The starting design is a 94-residue helical minibinder set against the protein component of bacterial ribonuclease P.

Target sequence: MLPRGNRLTSKRDFERVKQKGTLFNKGSIGLSVYNRGDQKPTRVGIIVSLKVSKKAVDRNKIKRMIRESIRRKLDSFKKGYDIVFLTKTSIIDKDSKSVDGNIANLLERGGLVEK

Starting design: SKKAALENIIKNVKAYDGDYKKSAEVMADELEELIDAMDKEEGEPSEAEEDFYDELYNLMLQAALLLIEGASDEEKKEFLTGALEVLKEEAAAQ

Folding the sequences together gives this model.
């Protein structure tokens, strides 16, 4: 799991990201970004659509790939954001290197990583 | 117990058969309650406990997303069918 302070767990806060945030897409991954405008830790939500696979083992593997990519980058995150990653069905065919590259791209375009 | 909580969620979601908006609302709200209780648990979770938490969280957010997007009844029904199967599998594994 990500550290507790970096988890987006509230349905209301998730709704705010989707309704007021900005969407970026790269490959099989979308990222919605909402600037809270505070200095609290950035919080992350990850959704793997049920349409990606009916098998829990597949969904869990994909979620772990995304979570590990994020964990390796957490120390470079700017504070004050709520962000949500959403997978497209094509992610089932992607390896961890491709996923990591797409996440890095999205974080940079979303303004989450410091230069 | 986590098994009993999941069985209750399944029952409550099914109580609104044919009202897919209400079923999705009930699923999202009740999963959020269970997730909040799990977030208060002390100690480091096992990998199995993380996978269980991740599955519930995944269903909660997808239900919320469908409601926000104003998904069709057909889309809600498809999601709810799959989500109930996931909840039944998780309950059986508890």
């Amino acid at each position: 799991m990500l550290p507790r302070g970096n988890r987006l767990t509230s349905k209301r806060d998730f709704e705010r990201v989707k309704q007021k945030g900005t969407l970026f897409n790269k490959g099989s991954i979308g990222l919605s970004v909402y600037n809270r405008g505070d200095q609290k830790p950035t919080r992350v939500g990850i959704i793997v659509s049920l349409k990606v696979s009916k098998k829990a083992v597949d969904r869990n593997k994909i979620k772990r790939m995304i979570r590990e990519s994020i964990r390796r980058k957490l120390d470079s995150f700017k504070k004050g954001y709520d962000i949500v990653f959403l997978t497209k069905t094509s992610i089932i065919d992607k390896d961890s290197k491709s996923v990591d590259g797409n996440i890095a791209n999205l974080l940079e375009r979303g303004g989450l990583v410091e230069k | 117990s986590k098994k009993a909580a999941l069985e209750n969620i399944i029952k409550n979601v099914k109580a609104y058969d044919g009202d897919y908006k209400k079923s999705a609302e009930v699923m999202a709200d009740e999963l959020e309650e269970l997730i909040d209780a799990m977030d208060k648990e002390e100690g480091e979770p096992s990998e199995a406990e993380e996978d269980f938490y991740d599955e519930l969280y995944n269903l909660m957010l997808q239900a919320a997303l469908l409601l926000i997007e104003g998904a069709s009844d057909e889309e809600k029904k498809e999601f709810l069918t799959g989500a109930l199967e996931v909840l039944k599998e998780e309950a059986a594994a508890q």

Every structure and binding verdict here comes from computed prediction, not measurement.

Binder helix 3 forms most of the interface. Its Glu50, Asp51, Asp54 and Glu55 face target Arg59, Arg64 and Arg67. Its Asn58 and Gln62 hydrogen-bond to the target backbone around Val48, while its Leu61, Ala64 and Leu65 cover target Phe14. Helix 2 reaches target Arg4, Arg7 and Lys11.

Each variant is built on the incumbent, the best design so far. Mutated residues always belong to the binder, and the partners they contact belong to the target.

## Variant 1

Asp54 pairs with target Arg67, Gln62 bonds to the Val48 and Leu50 backbone, and Glu78 grazes Lys51. Is the p.Asp54Arg, p.Gln62His, p.Glu78Gln variant going to bind worse?

Result: Yes, far worse in prediction, with no reliable pose. Arginine may be repelled by Arg67, and histidine may miss the backbone bonds.

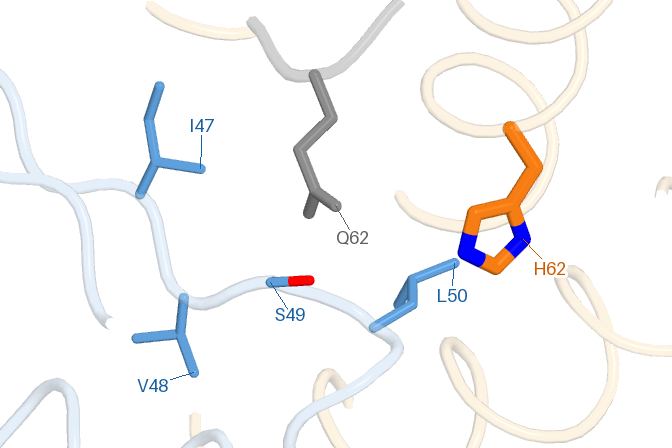
p.Gln62His overlaid on the earlier pose near target Val48 and Leu50, with the old side chain gray, the new orange and target residues blue. These views use one predicted model apiece and draw its polar contacts as dashes; only those that persist from model to model count as bonds in the text.

## Variant 2

Asp39 contacts target Arg4 and Arg7, and Gly82 brushes Leu50. Is the p.Asp39Asn, p.Gly82Asp variant a stronger binder?

Result: Yes, predicted stronger, and it becomes the incumbent. Asn39 keeps its backbone bond to Arg4 but loses the Arg7 salt bridge, while Asp82 only brushes Leu50. These contacts leave the gain unexplained.

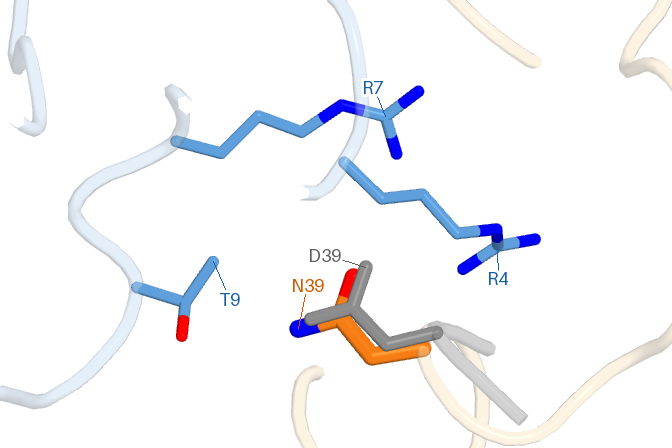
p.Asp39Asn beside target Arg4, Arg7 and Thr9.

## Variant 3

Glu55 pairs with target Arg59, and Leu65 rests against Phe14 and Lys18. How does predicted affinity change with p.Glu55Arg and p.Leu65Tyr?

Result: It falls sharply. Tyr65 keeps both partners and adds Leu86, but Arg55 loses the salt bridge. Positive charge facing a basic patch is the likelier cause.

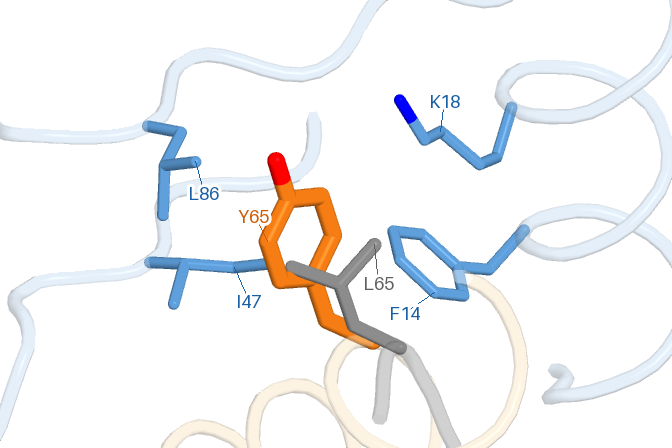
p.Leu65Tyr beside target Phe14, Lys18 and Leu86.

## Variant 4

Glu50 bonds to target Met1 and Arg67, Met60 skims Thr9 and Lys11, and Leu61 covers Phe14 and Ile47. Would p.Glu50Leu, p.Met60Tyr and p.Leu61Met tighten or loosen the grip?

Result: Loosen it, as modelled. Leu50 loses both polar links, Tyr60 bonds to the Thr9 and Lys11 backbone, and Met61 keeps its partners. No single cause stands out.

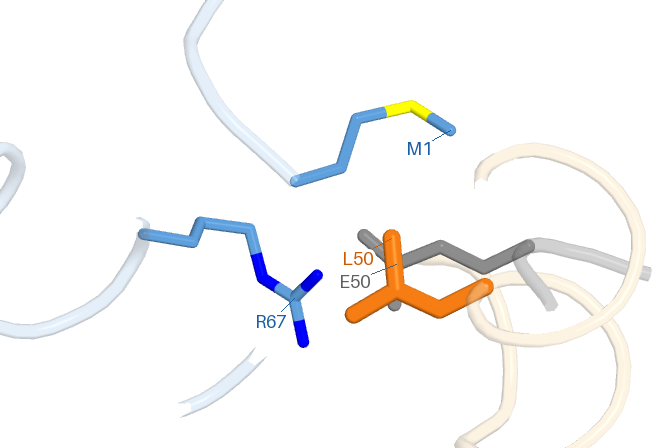
p.Glu50Leu beside target Met1 and Arg67.

## Variant 5

Asp29, Glu50 and Glu55 form salt bridges with target Lys11, Arg67 and Arg59, respectively. Is the p.Asp29Glu, p.Glu50Gln, p.Glu55Gln variant going to bind worse?

Result: No, about equally in prediction, so the incumbent stays. Glu29 disengages, but both glutamines hydrogen-bond to the same arginines, and binder Asp82 pairs with Lys54. Neutral hydrogen bonds may substitute for salt bridges here.

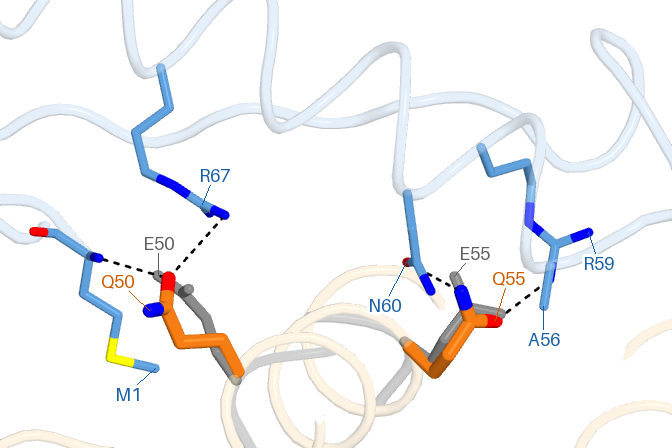
p.Glu50Gln and p.Glu55Gln beside target Met1, Arg59 and Arg67.

## Variant 6

Tyr57 bonds to the target Leu8 backbone and touches Gly45, while Ile68 meets Glu15 and Gln19. Is the p.Tyr57Val, p.Ile68Leu variant a stronger binder?

Result: Yes, computed to be stronger, and both mutations carry forward. Val57 touches Thr9, Leu68 adds Lys18, and binder Ile35 and Asn39 also reach Thr9. Removing the bulky ring may let helix 2 settle closer.

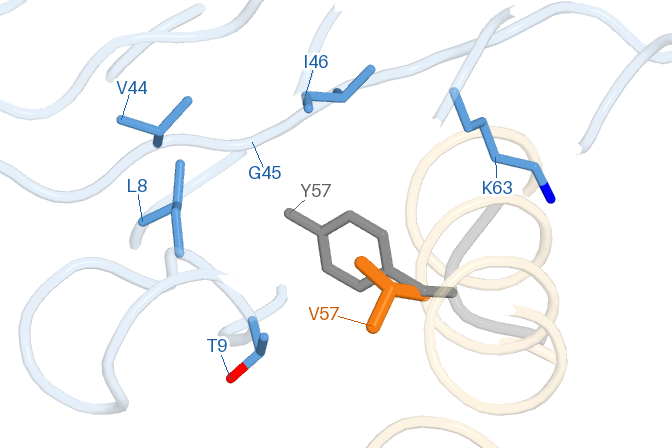
p.Tyr57Val beside target Leu8, Thr9 and Gly45.

## Variant 7

Glu41 bonds through its backbone to target Arg4, while Glu50 and Asp51 pair with Arg67 and Arg64. What happens to predicted affinity with p.Glu41Leu, p.Glu50Tyr and p.Asp51Val?

Result: It falls steeply, and the binder's placement becomes uncertain. Trading three acids for largely hydrophobic groups probably suits this arginine-rich surface poorly.

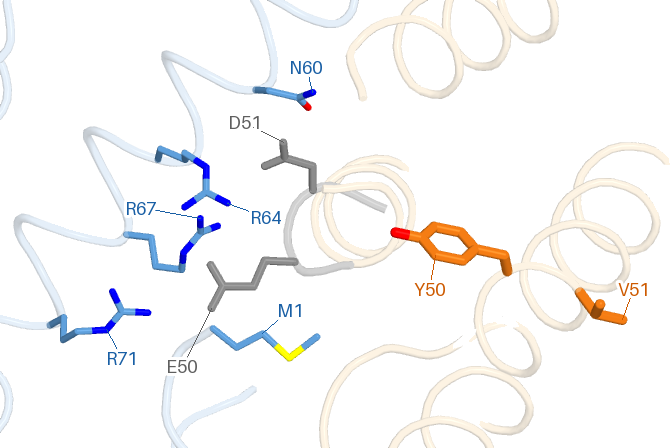
p.Glu50Tyr and p.Asp51Val overlaid on the earlier pose near target Arg64 and Arg67.

## Variant 8

Asp36 grazes target Thr9, while Asn58 and Gln62 bond to the Val48 backbone. Would p.Asp36Leu, p.Asn58Lys and p.Gln62Ser tighten or loosen the grip?

Result: Loosen it greatly, by prediction. Leu36 has no lasting contact, both backbone bonds vanish, and Lys58 sits near Arg59. Lost bonds and charge repulsion plausibly combine.

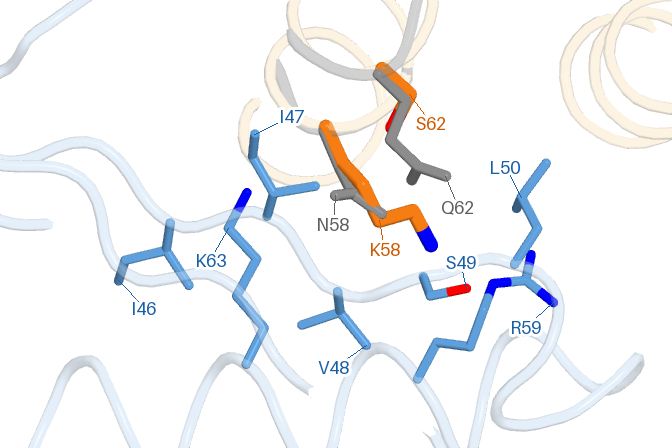
p.Asn58Lys and p.Gln62Ser beside target Val48, Leu50 and Arg59.

## Variant 9

Asp29 pairs with target Lys11 and Glu47 with Arg64, while Asn58 bonds to Val48. Is the p.Asp29Trp, p.Glu47Asp, p.Asn58Val variant going to bind worse?

Result: Yes, predicted binding is much worse. Trp29 disengages, while Asp47 keeps its bridge. Valine's side chain cannot hydrogen-bond, and binder Gln62 also loses its Val48 bond, so an unsatisfied target backbone may be responsible.

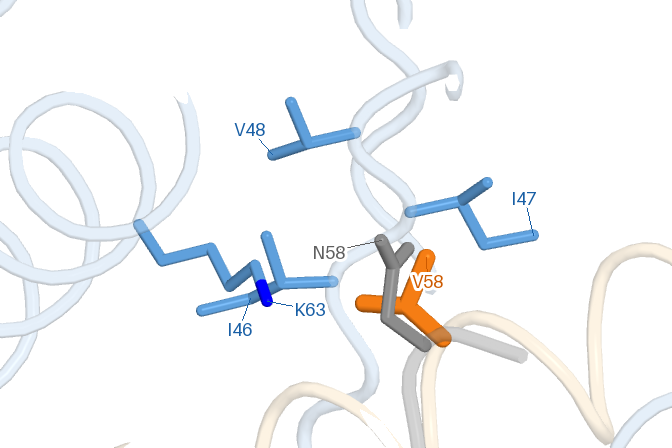
p.Asn58Val beside target Ile46, Val48 and Lys63.

## Variant 10

Asn39 bonds to target Arg4, Arg7 and Thr9, Asn58 bonds to Val48, and Leu61 covers Phe14 and Ile47. Is the p.Asn39Asp, p.Asn58Ser, p.Leu61Met variant a stronger binder?

Result: No, it is predicted to be far weaker. With no dependable pose, contacts cannot show which mutation matters.

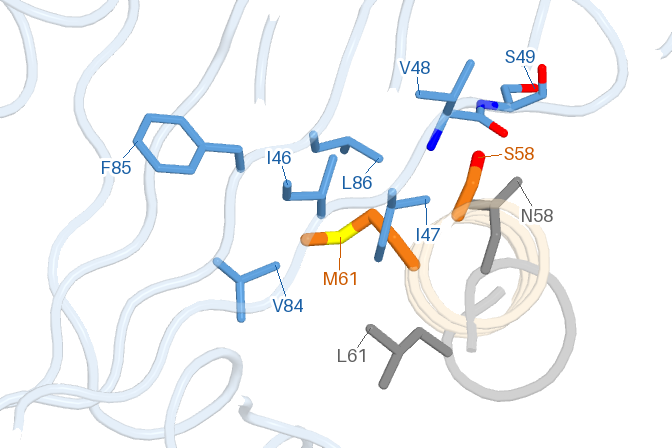
p.Leu61Met and p.Asn58Ser overlaid on the earlier pose near target Ile47, Val48 and Leu86.

## Variant 11

Asn58 and Gln62 hold the target backbone around Val48, while Asp82 touches Leu50 and pairs with Lys54. How does predicted affinity respond to p.Asn58Ser, p.Gln62Glu and p.Asp82Gly?

Result: It drops heavily, and no trustworthy complex emerges. Glycine removes the side chain that reaches Lys54 and may weaken helix 4, but its effect is not isolated.

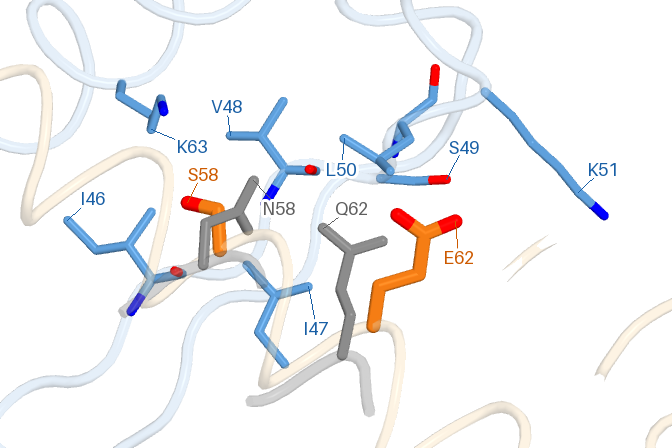
p.Gln62Glu and p.Asn58Ser overlaid on the earlier pose near target Val48, Ser49 and Leu50.

## Variant 12

Tyr53 lies against target Met1 and Arg7, and Glu55 bridges Arg59 and Lys63. Would p.Tyr53Trp and p.Glu55Lys tighten or loosen the grip?

Result: Loosen it severely in the model, leaving no reliable placement. Like arginine earlier, lysine at 55 probably meets repulsion, though tryptophan's bulk may contribute.

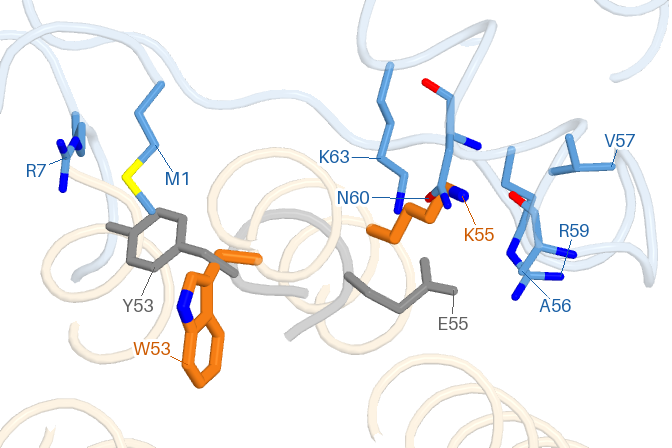
p.Tyr53Trp and p.Glu55Lys overlaid on the earlier pose near target Met1, Arg7, Arg59 and Lys63.

## Variant 13

Glu47 pairs with target Arg64, and Glu55 with Arg59 and Lys63. Is the p.Glu47Pro, p.Glu55Pro variant going to bind worse?

Result: Yes, it is expected to bind worse. Pro47 loses contact and Pro55 merely grazes Asn60. Besides removing salt bridges, proline may distort helix 3.

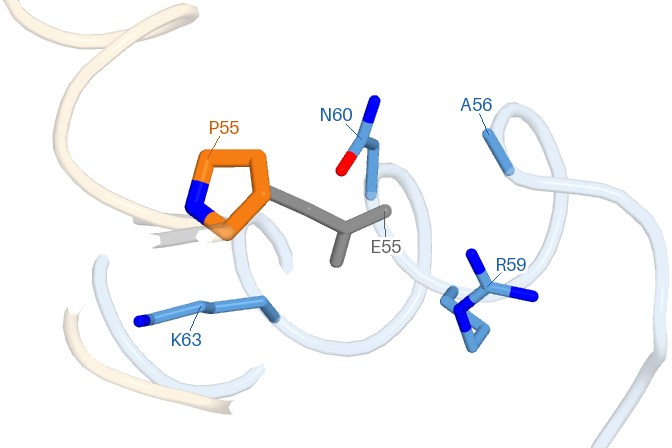
p.Glu55Pro beside target Arg59, Asn60 and Lys63.

## Variant 14

Asp29 pairs with target Lys11, and loop residue Pro45 touches Met1. Is the p.Asp29Leu, p.Pro45Gly variant a stronger binder?

Result: No, it is predicted to bind about as well, and the incumbent stays. Both contacts disappear while binder Ala28 meets Lys11, suggesting that they are dispensable.

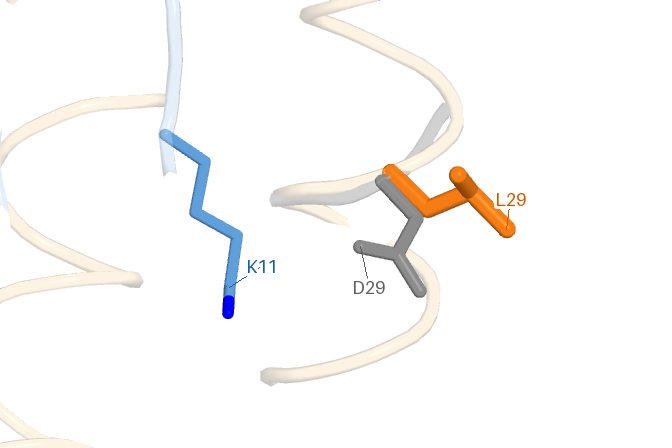
p.Asp29Leu beside target Lys11.

## Variant 15

Lys2 has no regular partner, Asn58 bonds to the target Val48 backbone, and Gln62 to that of Val48 and Leu50. How does predicted affinity change with p.Lys2His, p.Asn58Ser and p.Gln62Glu?

Result: It rises, giving a new incumbent. Ser58 keeps the Val48 bond and touches Lys63, Glu62 bonds to Ser49 and the Leu50 backbone, and His2 stays unengaged. The same pair fares badly in variant 11, which has Lys2 and Gly82, so context apparently matters. The bridge from Asp82 to target Lys54 is an unlikely explanation, since it is lost here too.

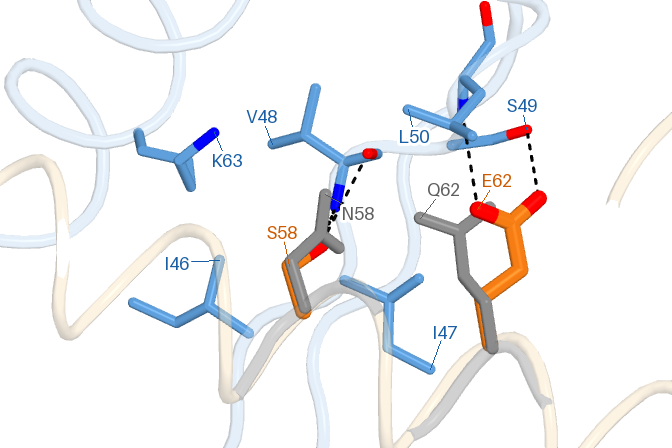
p.Gln62Glu and p.Asn58Ser beside target Val48, Ser49, Leu50 and Lys63.

## Variant 16

Glu50 and Asp54 pair with target Arg67, and Leu68 meets Glu15, Lys18 and Gln19. Would p.Glu50Ala, p.Asp54Gln and p.Leu68Ser tighten or loosen the grip?

Result: Likely neither, by prediction, so the incumbent stays. Ala50 touches Met1, Gln54 touches Lys63, and Ser68 only skims Lys18. New packing of binder Glu62 and Leu65 against Ile47 may offset the lost bridges.

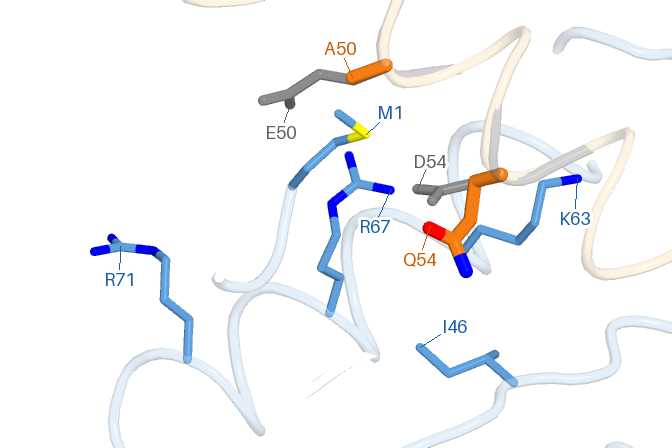
p.Glu50Ala and p.Asp54Gln beside target Met1, Lys63 and Arg67.

## Variant 17

Glu32 bonds to the target Lys11 backbone, Asn39 bonds to Arg4, Arg7 and Thr9, and Glu75 grazes Lys51. Is the p.Glu32Asp, p.Asn39Ser, p.Glu75Asp variant going to bind worse?

Result: No, about equally as computed, and the incumbent stays. Asp32 and Asp75 keep their partners, while Ser39 retains only Arg4. The surviving backbone bonds may suffice.

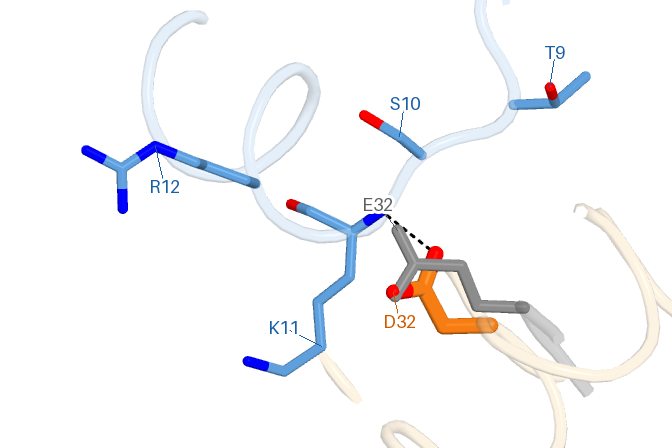
p.Glu32Asp beside target Ser10 and Lys11.

## Variant 18

Ser58 contacts target Val48 and Lys63, Leu68 meets Glu15, Lys18 and Gln19, and Asp82 touches Leu50. Is the p.Ser58Asn, p.Leu68Ile, p.Asp82Glu variant a stronger binder?

Result: No, it is predicted to be weaker. Asn58 keeps Val48 but loses Lys63, Ile68 trades Lys18 and Gln19 for Phe14, and Glu82 leaves Leu50 to pair with Lys54. The altered packing may outweigh the added salt bridge.

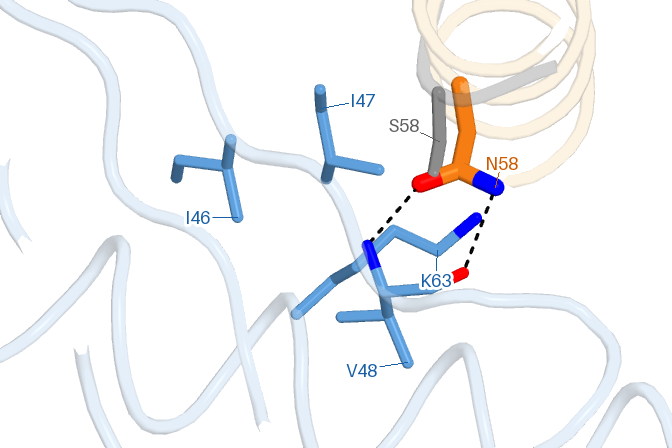
p.Ser58Asn beside target Val48 and Lys63.

## The final design

Variant 15 is the best overall, with far better predicted binding than the start. It carries p.Lys2His, p.Asp39Asn, p.Tyr57Val, p.Asn58Ser, p.Gln62Glu, p.Ile68Leu and p.Gly82Asp.

Final sequence: SHKAALENIIKNVKAYDGDYKKSAEVMADELEELIDAMNKEEGEPSEAEEDFYDELVSLMLEAALLLLEGASDEEKKEFLTDALEVLKEEAAAQ

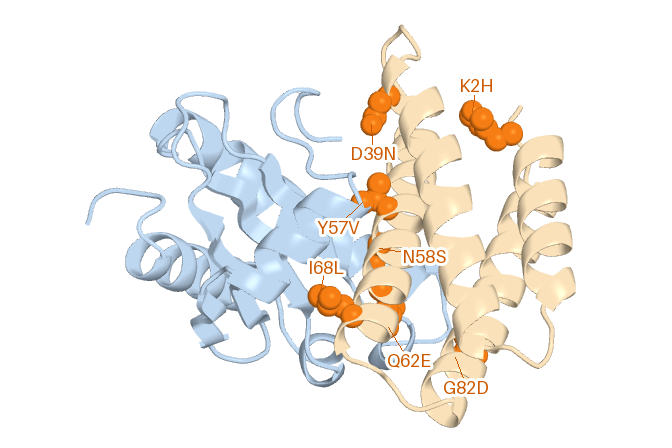
The final complex, with the target pale blue, the binder pale orange and side chains that differ from the start as orange spheres.

## What this target wants

The predictions favor a helix that combines charge matching, backbone recognition and hydrophobic packing. Because mutations come in groups, individual preferences remain inferences.

Facing target Arg59, Lys63, Arg64 and Arg67, they favor a broadly acidic stretch at binder positions 47, 50, 51, 54 and 55, although some neutral replacements at 50, 54 and 55 are tolerated. Along target Val48 to Leu50, they favor hydrogen-bonding side chains at binder 58 and 62, with serine and glutamate doing best when accompanied by His2 and Asp82.

For packing, the favored design places Leu61, Ala64 and Leu65 over target Phe14, with Leu68 alongside and compact Val57 against target Thr9. Binder positions 29 and 45 appear permissive.

The predictions disfavor positive charge at binder 54, 55 or 58, valine at 58, prolines in helix 3, and replacing several acids with hydrophobic residues at once.